Side-chain choices for a nanobody against a DUF1643 protein

How can a nanobody grip a surface that mixes greasy side chains, charged groups and bare backbone? The helices and loops of this site, on a DUF1643 domain-containing protein from Actinomycetota, present all three. Every structure here is predicted, and every change in binding is computed rather than measured.

Target sequence: MTETSAGPWGEASATFSDDRVYRYVLTRTWDVALPSVNFLMLNPSTADAFQLDPTNRRCVGFAQRWGYGSMVTTNIFAFRSTDPVGLRTAADAVGPENDDAILSAAMNADLVIAAWGTHGELQGRGKAVREMLGGAGIALHALRLTKAGHPGHPLYVAGDTLPTTWT

Starting nanobody: QVQLVESGGALVQPGGSLRLSCAASGFTYSIYVTTWYRQAPGKEREWVAAILSSGSHKSYEDSVKGRFTISRDDARNTVYLQMNSLKPEDTAVYYCARYEIRRNTVDTYWGQGTQVTVSS

Computed backbone of the complex, before any changes:
């Protein structure tokens, strides 16, 4: 189900499973004439999707600085959890509609930023997502890579960071 | 048991058109991407176009945008690549691939290819 909200940060929408266990897509649009960026992160929190948490505030800042007019947030795991450790105990951390949501958002975006961190190794999920997006022709970018080669979380990079192709 | 079969490759003059087909049989999984690749002699295989299993989302390599169109016929389990305004640079063996997405793994399948030659 999809919910919408309007506010000073533009129009937002969020798509959930009917039981609200999963959040598949969060969109914010402030200028429809400009291109869109997709941030593909680890998992959504249990907090209110329309409140700008520090991560989303950072990502909006990046998108606006880079000249984009909308931001779409997707996650390699759609299971809503405040702590990445909760993903290990979920029966289905990915969510039944999440692969379609990831593919659809990425194929519609003008830039895709992978930012799921080291926890993306769980169950081989990060590798599987990278392979499926590669098959769809999606060039992934990252803000930075961790020592182990994982795309880093937006909160841990400088605000003037530019995205680079993740090869 | 599963199979992808490409067809429709031919010799055409520059500016001509061709439609390639990728017929799928034996597949039962519903979430996948069908992708066209091409490989010219002495070159690496390059990605050309892709379509989601729903048929609604498509992507194209920059050099073919506006000339090539990928589409799906669900009734025939076939993906098409309509190639218009063909150039000598489009000469290659064209392959279709299918990426089945199973949560934490991707199963990849390939056809055997069909030759497209664009020459005057």
């Amino acid at each position: 189900m999809t919910e919408t909200s309007a506010g000073p940060w533009g129009e937002a929408s969020a798509t959930f499973s009917d039981d609200r266990v999963y959040r598949y897509v969060l969109t914010r649009t402030w200028d429809v004439a400009l291109p869109s960026v997709n941030f593909l992160m680890l998992n959504p929190s249990t907090a209110d999707a329309f409140q700008l948490d520090p991560t989303n505030r950072r990502c909006v800042g990046f998108a606006q600085r880079w000249g984009y007019g909308s931001m779409v947030t997707t996650n390699i795991f759609a299971f809503r959890s405040t702590d990445p450790v909760g993903l290990r105990t979920a029966a289905d951390a990915v969510g039944p509609e999440n692969d379609d949501a990831i593919l659809s958002a990425a194929m519609n975006a003008d830039l895709v930023i992978a930012a799921w961190g080291t926890h993306g190794e769980l169950q081989g999920r990060g590798k599987a997502v990278r392979e499926m997006l590669g098959g769809a022709g999606i060039a992934l970018h990252a803000l930075r890579l961790t020592k182990a080669g994982h795309p880093g979380h937006p909160l841990y990079v400088a605000g003037d960071t530019l995205p680079t192709t993740w090869t | 048991q599963v199979q992808l079969v490409e067809s429709g490759g031919a010799l055409v003059q520059p500016g001509g058109s061709l439609r390639l087909s990728c017929a799928a049989s034996g597949f039962t999984y519903s979430i996948y991407v069908t992708t066209w690749y091409r490989q010219a002699p002495g070159k690496e295989r390059e990605w050309v176009a892709a379509i989601l299993s729903s048929g609604s989302h498509k992507s194209y390599e920059d050099s073919v945008k506006g000339r090539f169109t990928i589409s799906r016929d669900d009734a025939r389990n076939t993906v098409y690549l309509q190639m218009n305004s063909l150039k000598p640079e489009d000469t290659a063996v064209y392959y279709c691939a299918r990426y089945e997405i199973r949560r934490n793994t991707v199963d990849t399948y390939w056809g055997q290819g069909t030759q497209v030659t664009v020459s005057s």

Each step alters the template, meaning the best design so far. Substitutions are always in the binder, and numbering is sequential along each chain, with no antibody scheme.

1. Q: In the binder, CDR1 Ile31 grazes target Asp99, while CDR3 Arg103 makes a salt bridge to target Asp92, touches Val94 and has a backbone hydrogen bond to Arg125. What does I31T+R103G do?

A: It gives a predicted gain and becomes the template. Thr31 rests against target Asp99, Gly103 has no stable partner, and binder Leu52 loses contact with target Met107. The salt bridge appears dispensable, though neither substitution can be credited alone.

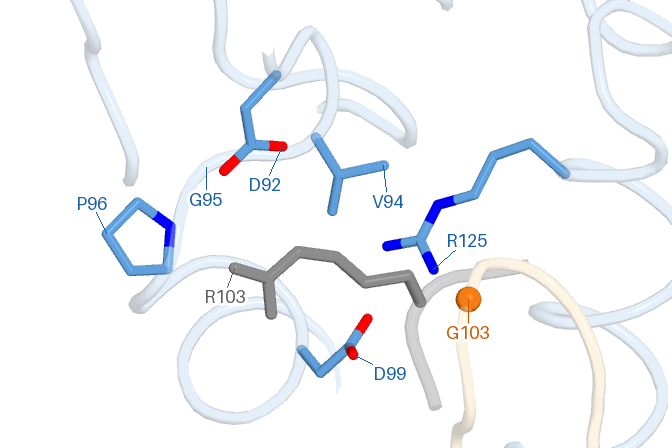
R103G, with the old side chain in gray, the new residue in orange and target residues including Asp92, Val94 and Arg125 in blue. Here and below, any dashes link polar atoms that lie close in one sampled model; the text follows the consensus of the predictions, so the two can differ.

2. Q: CDR2 Ala50 sits against target Ala136, and CDR3 Asn104 hydrogen-bonds to target Gln123 and touches Arg125. How does A50L+N104R fare?

A: It underperforms badly in silico. The model finds no reliable binding arrangement, and this step alone cannot divide the blame.

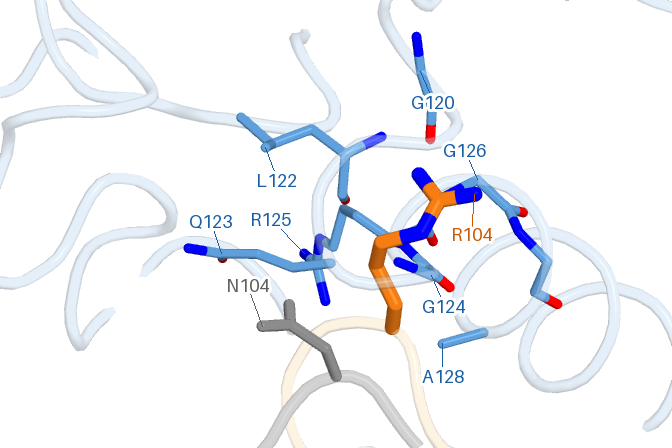
N104R overlaid on the template's pose, near target Gln123 and Arg125.

3. Q: CDR2 Lys58 only brushes target Met107. What follows from K58Y?

A: Predicted binding is essentially unchanged, so the template stays. Tyr58 is just as peripheral, which may explain why the ring adds nothing.

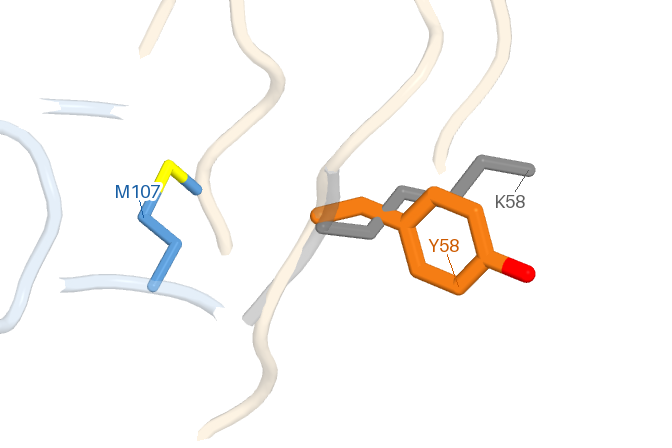
K58Y beside target Met107.

4. Q: What happens when N104I replaces the binder amide that hydrogen-bonds to target Gln123?

A: The predicted loss is large. No dependable pose emerges; isoleucine cannot make that bond, and its early branching may fit poorly here.

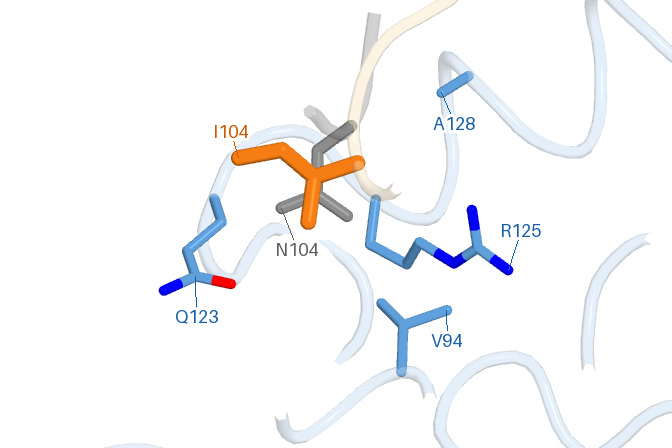
N104I with target Val94, Gln123, Arg125 and Ala128.

5. Q: Binder Ala50 meets target Ala136 with a lone methyl group. What comes of A50V?

A: Affinity is expected to fall sharply. Val50 still touches Ala136, but binder Ser59 loses its hydrogen bond to that residue's backbone. Extra bulk probably disturbs a close fit, as leucine may in step 2.

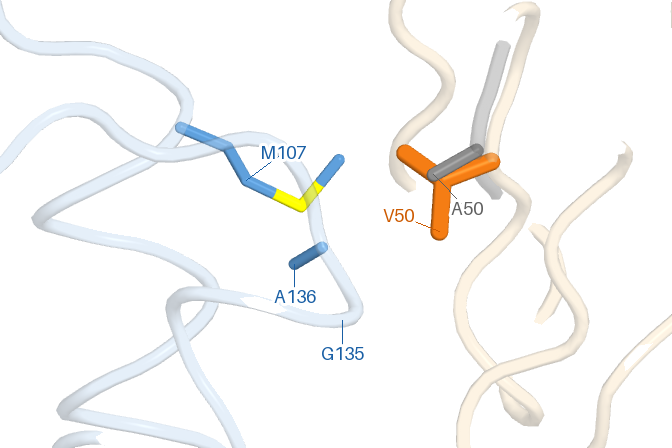
A50V with target Met107, Gly135 and Ala136.

6. Q: What if N104G removes the binder side chain lying against target Gln123 and Arg125?

A: The variant is less likely to bind, by the model. Gly104 only skims these residues and their neighbours, suggesting that the position needs a side chain to reach them.

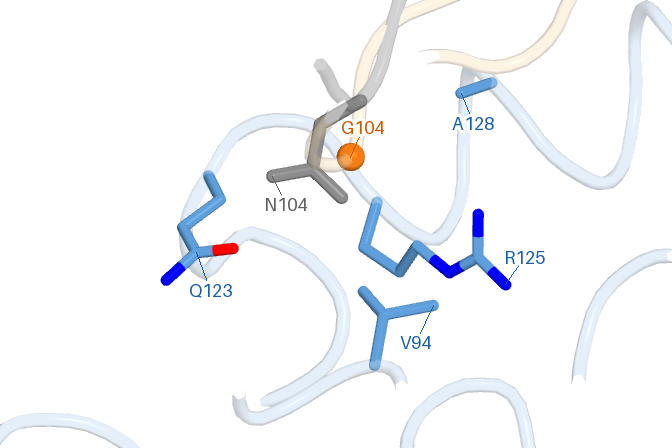
N104G with target Val94, Gln123, Arg125 and Ala128.

7. Q: How does K58L fare, given binder Lys58's glancing contact with target Met107?

A: It underperforms in silico. Leu58 makes the same faint contact, so the contacts leave the result unexplained.

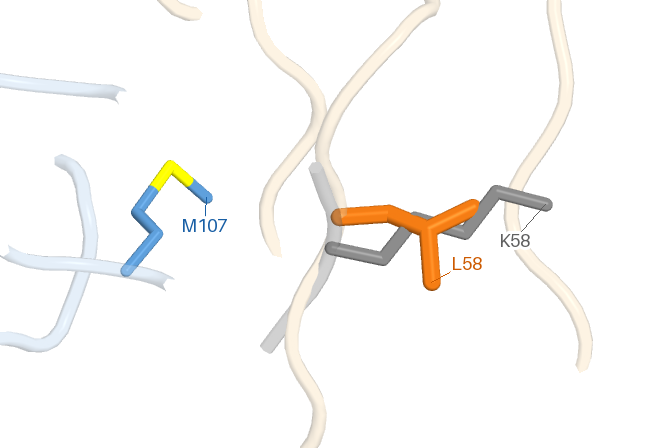
K58L beside target Met107.

8. Q: Binder Asn104 still engages target Gln123 and Arg125. What does N104R do alone?

A: A large predicted loss follows. Again the model cannot settle on a pose, perhaps because a long, positive side chain is unwelcome near target Arg125. This substitution could by itself account for step 2.

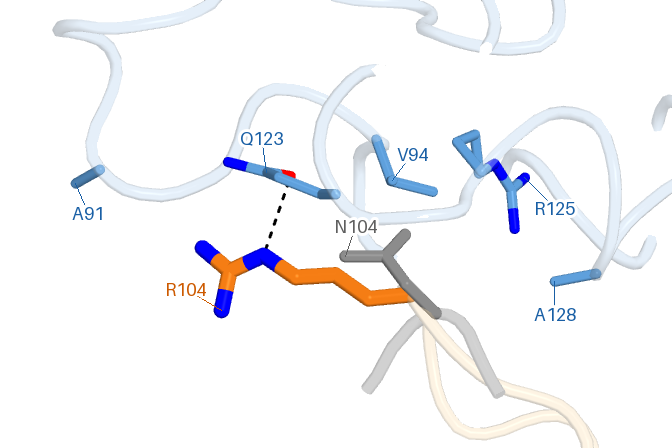
N104R with target Val94, Gln123 and Arg125.

9. Q: CDR2 His57 touches target Ser104 and Met107 and hydrogen-bonds to Asn108, while CDR3 Tyr99 covers target Gly135. What about H57D+Y99N?

A: By the model, this variant is far less likely to bind. Asp57 keeps the histidine's contacts and adds a hydrogen bond to target Ser104, whereas Asn99 hardly reaches Gly135. Losing the ring is a plausible cause, but the new charge cannot be ruled out.

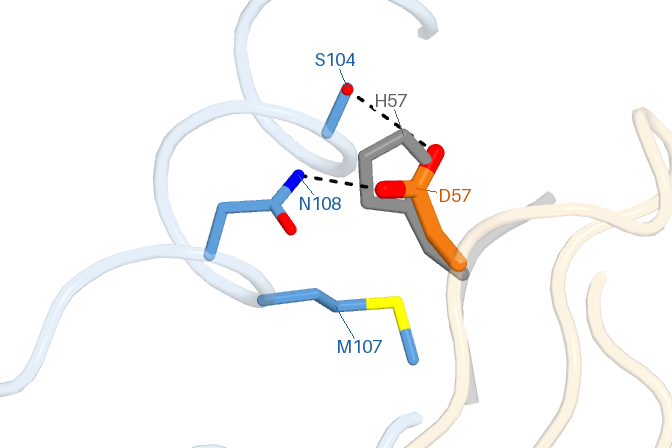
H57D with target Ser104, Met107 and Asn108.

10. Q: Binder His57 faces target Ser104, Met107 and Asn108. Where does H57S lead?

A: It outperforms the step 1 template in silico and replaces it. Ser57 retains the Met107 contact and the Asn108 hydrogen bond. A small hydroxyl may make that bond with less crowding than a ring.

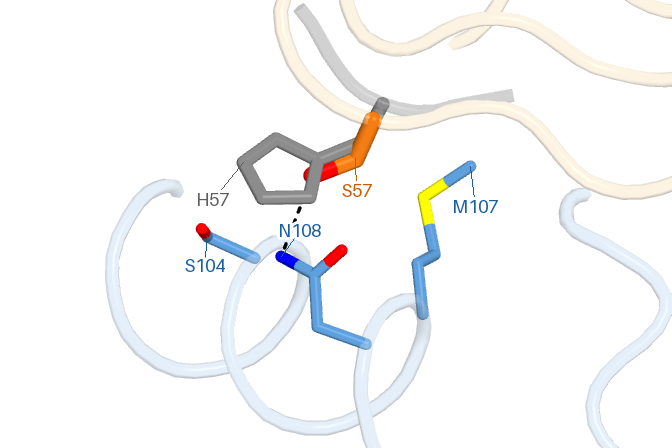
H57S with target Ser104, Met107 and Asn108.

11. Q: What results when N104Y puts a ring where binder Asn104 bonds to target Gln123 and touches Arg125?

A: The substitution is expected to enhance affinity and joins the template. Tyr104 gives up the hydrogen bond but keeps both neighbours and also reaches target Phe77 and Val94. A broad, flat ring seems to repay the lost bond with packing that isoleucine, glycine and arginine do not supply.

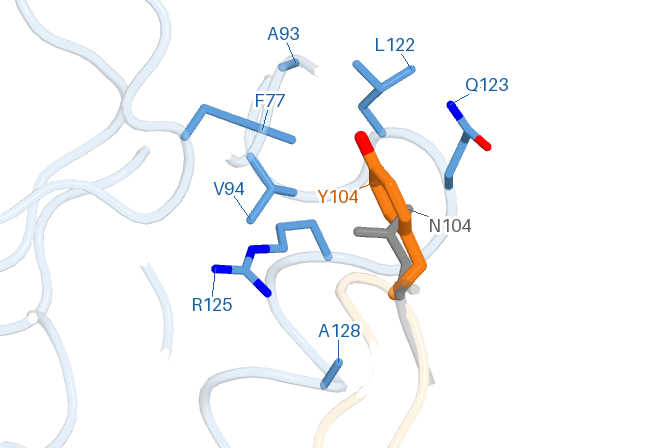
N104Y with target Phe77, Val94, Gln123 and Arg125.

12. Q: Binder Lys58 remains at the fringe of target Met107. What does K58T bring?

A: It brings a predicted gain and is carried forward. Thr58 scarcely contacts Met107 either, while in another loop binder Gly103 gains a backbone hydrogen bond to target Asp99. A subtle shift in seating is possible, but local contacts offer no explanation.

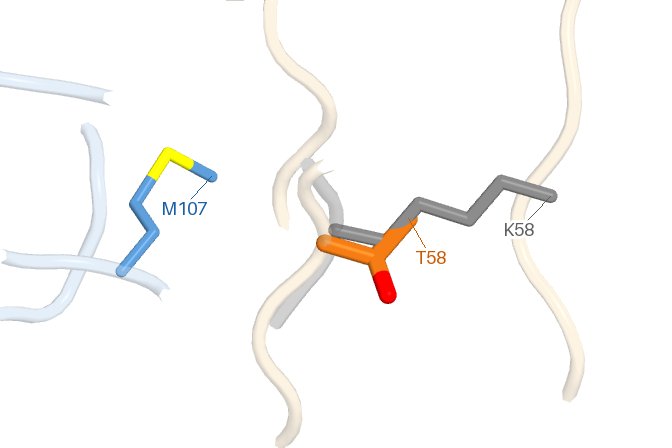
K58T beside target Met107.

13. Q: CDR2 Leu52 nestles against target Leu103, Ser104 and Met107. How does L52R fare?

A: It is expected to reduce affinity greatly. No trustworthy pose is found, probably because burying a charge against leucine and methionine is costly.

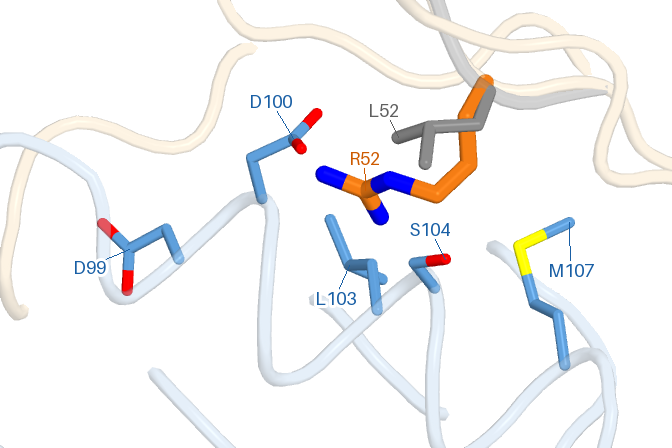
L52R overlaid on the template's pose, near target Leu103, Ser104 and Met107.

14. Q: CDR2 Ser54 hydrogen-bonds to target Asp100. What is the effect of S54I?

A: The result is a predicted loss. Ile54 merely grazes Asp100, and binder Ser57 loses the hydrogen bonds it makes in the template to target Ser104 and Asn108. Trading a hydroxyl for bulk seems to unsettle this polar stretch.

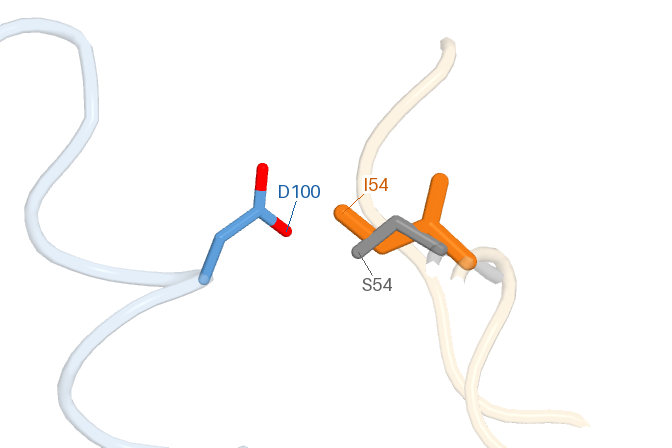
S54I beside target Asp100.

15. Q: Binder Tyr104 spans target Phe77, Val94, Gln123 and Arg125. What does Y104R do?

A: It underperforms by a wide margin in silico. Arg104 hydrogen-bonds to Gln123 but leaves the other three, and binder Ser57 loses its bond to target Ser104. A bond to Gln123 apparently cannot replace the ring's packing.

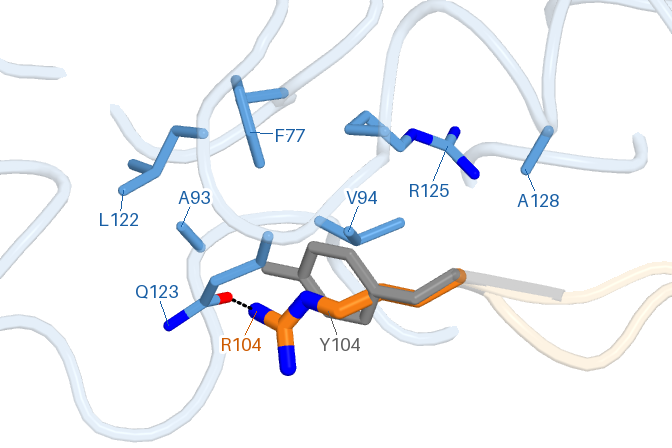
Y104R with target Phe77, Val94, Gln123 and Arg125.

The best design overall is the template from step 12, I31T+H57S+K58T+R103G+N104Y. Its interface is confidently predicted, and by the model it is far more likely to bind than the start.

Final nanobody: QVQLVESGGALVQPGGSLRLSCAASGFTYSTYVTTWYRQAPGKEREWVAAILSSGSSTSYEDSVKGRFTISRDDARNTVYLQMNSLKPEDTAVYYCARYEIRGYTVDTYWGQGTQVTVSS

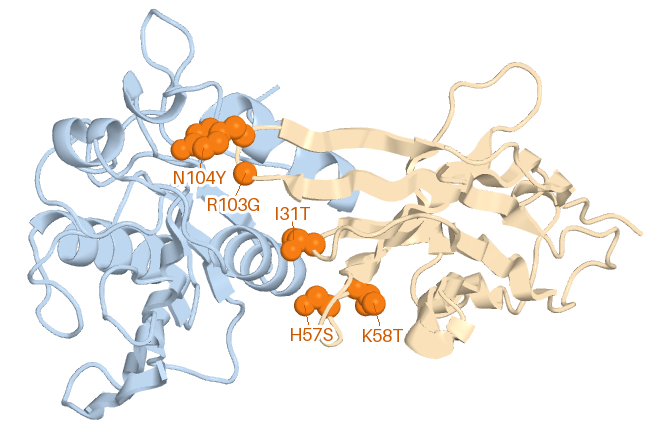
The final complex, with the target pale blue, the binder pale orange and side chains that differ from the start as orange spheres.

The predictions favor a close fit around target Gly135 and Ala136. Binder Thr35, Trp47 and Ser59 hydrogen-bond to the backbone there, while Val33, Tyr99 and a small Ala50 supply packing. In CDR2, they favor hydrophobic Leu52 against target Leu103 and Met107, flanked by small polar Ser54 and Ser57, which bond to target Asp100, Ser104 and Asn108.

In CDR3, the model prefers aromatic Tyr104 reaching target Phe77 and Val94, with binder Ile101 and Val106 against target Met132. It also favors binder Thr58, for unclear reasons, and Thr31 with Gly103, tested only as a pair.

The predictions argue against extra bulk at binder position 50, arginine at 52, isoleucine at 54, leucine at 58, Asp57 combined with Asn99, and arginine, isoleucine or glycine at 104.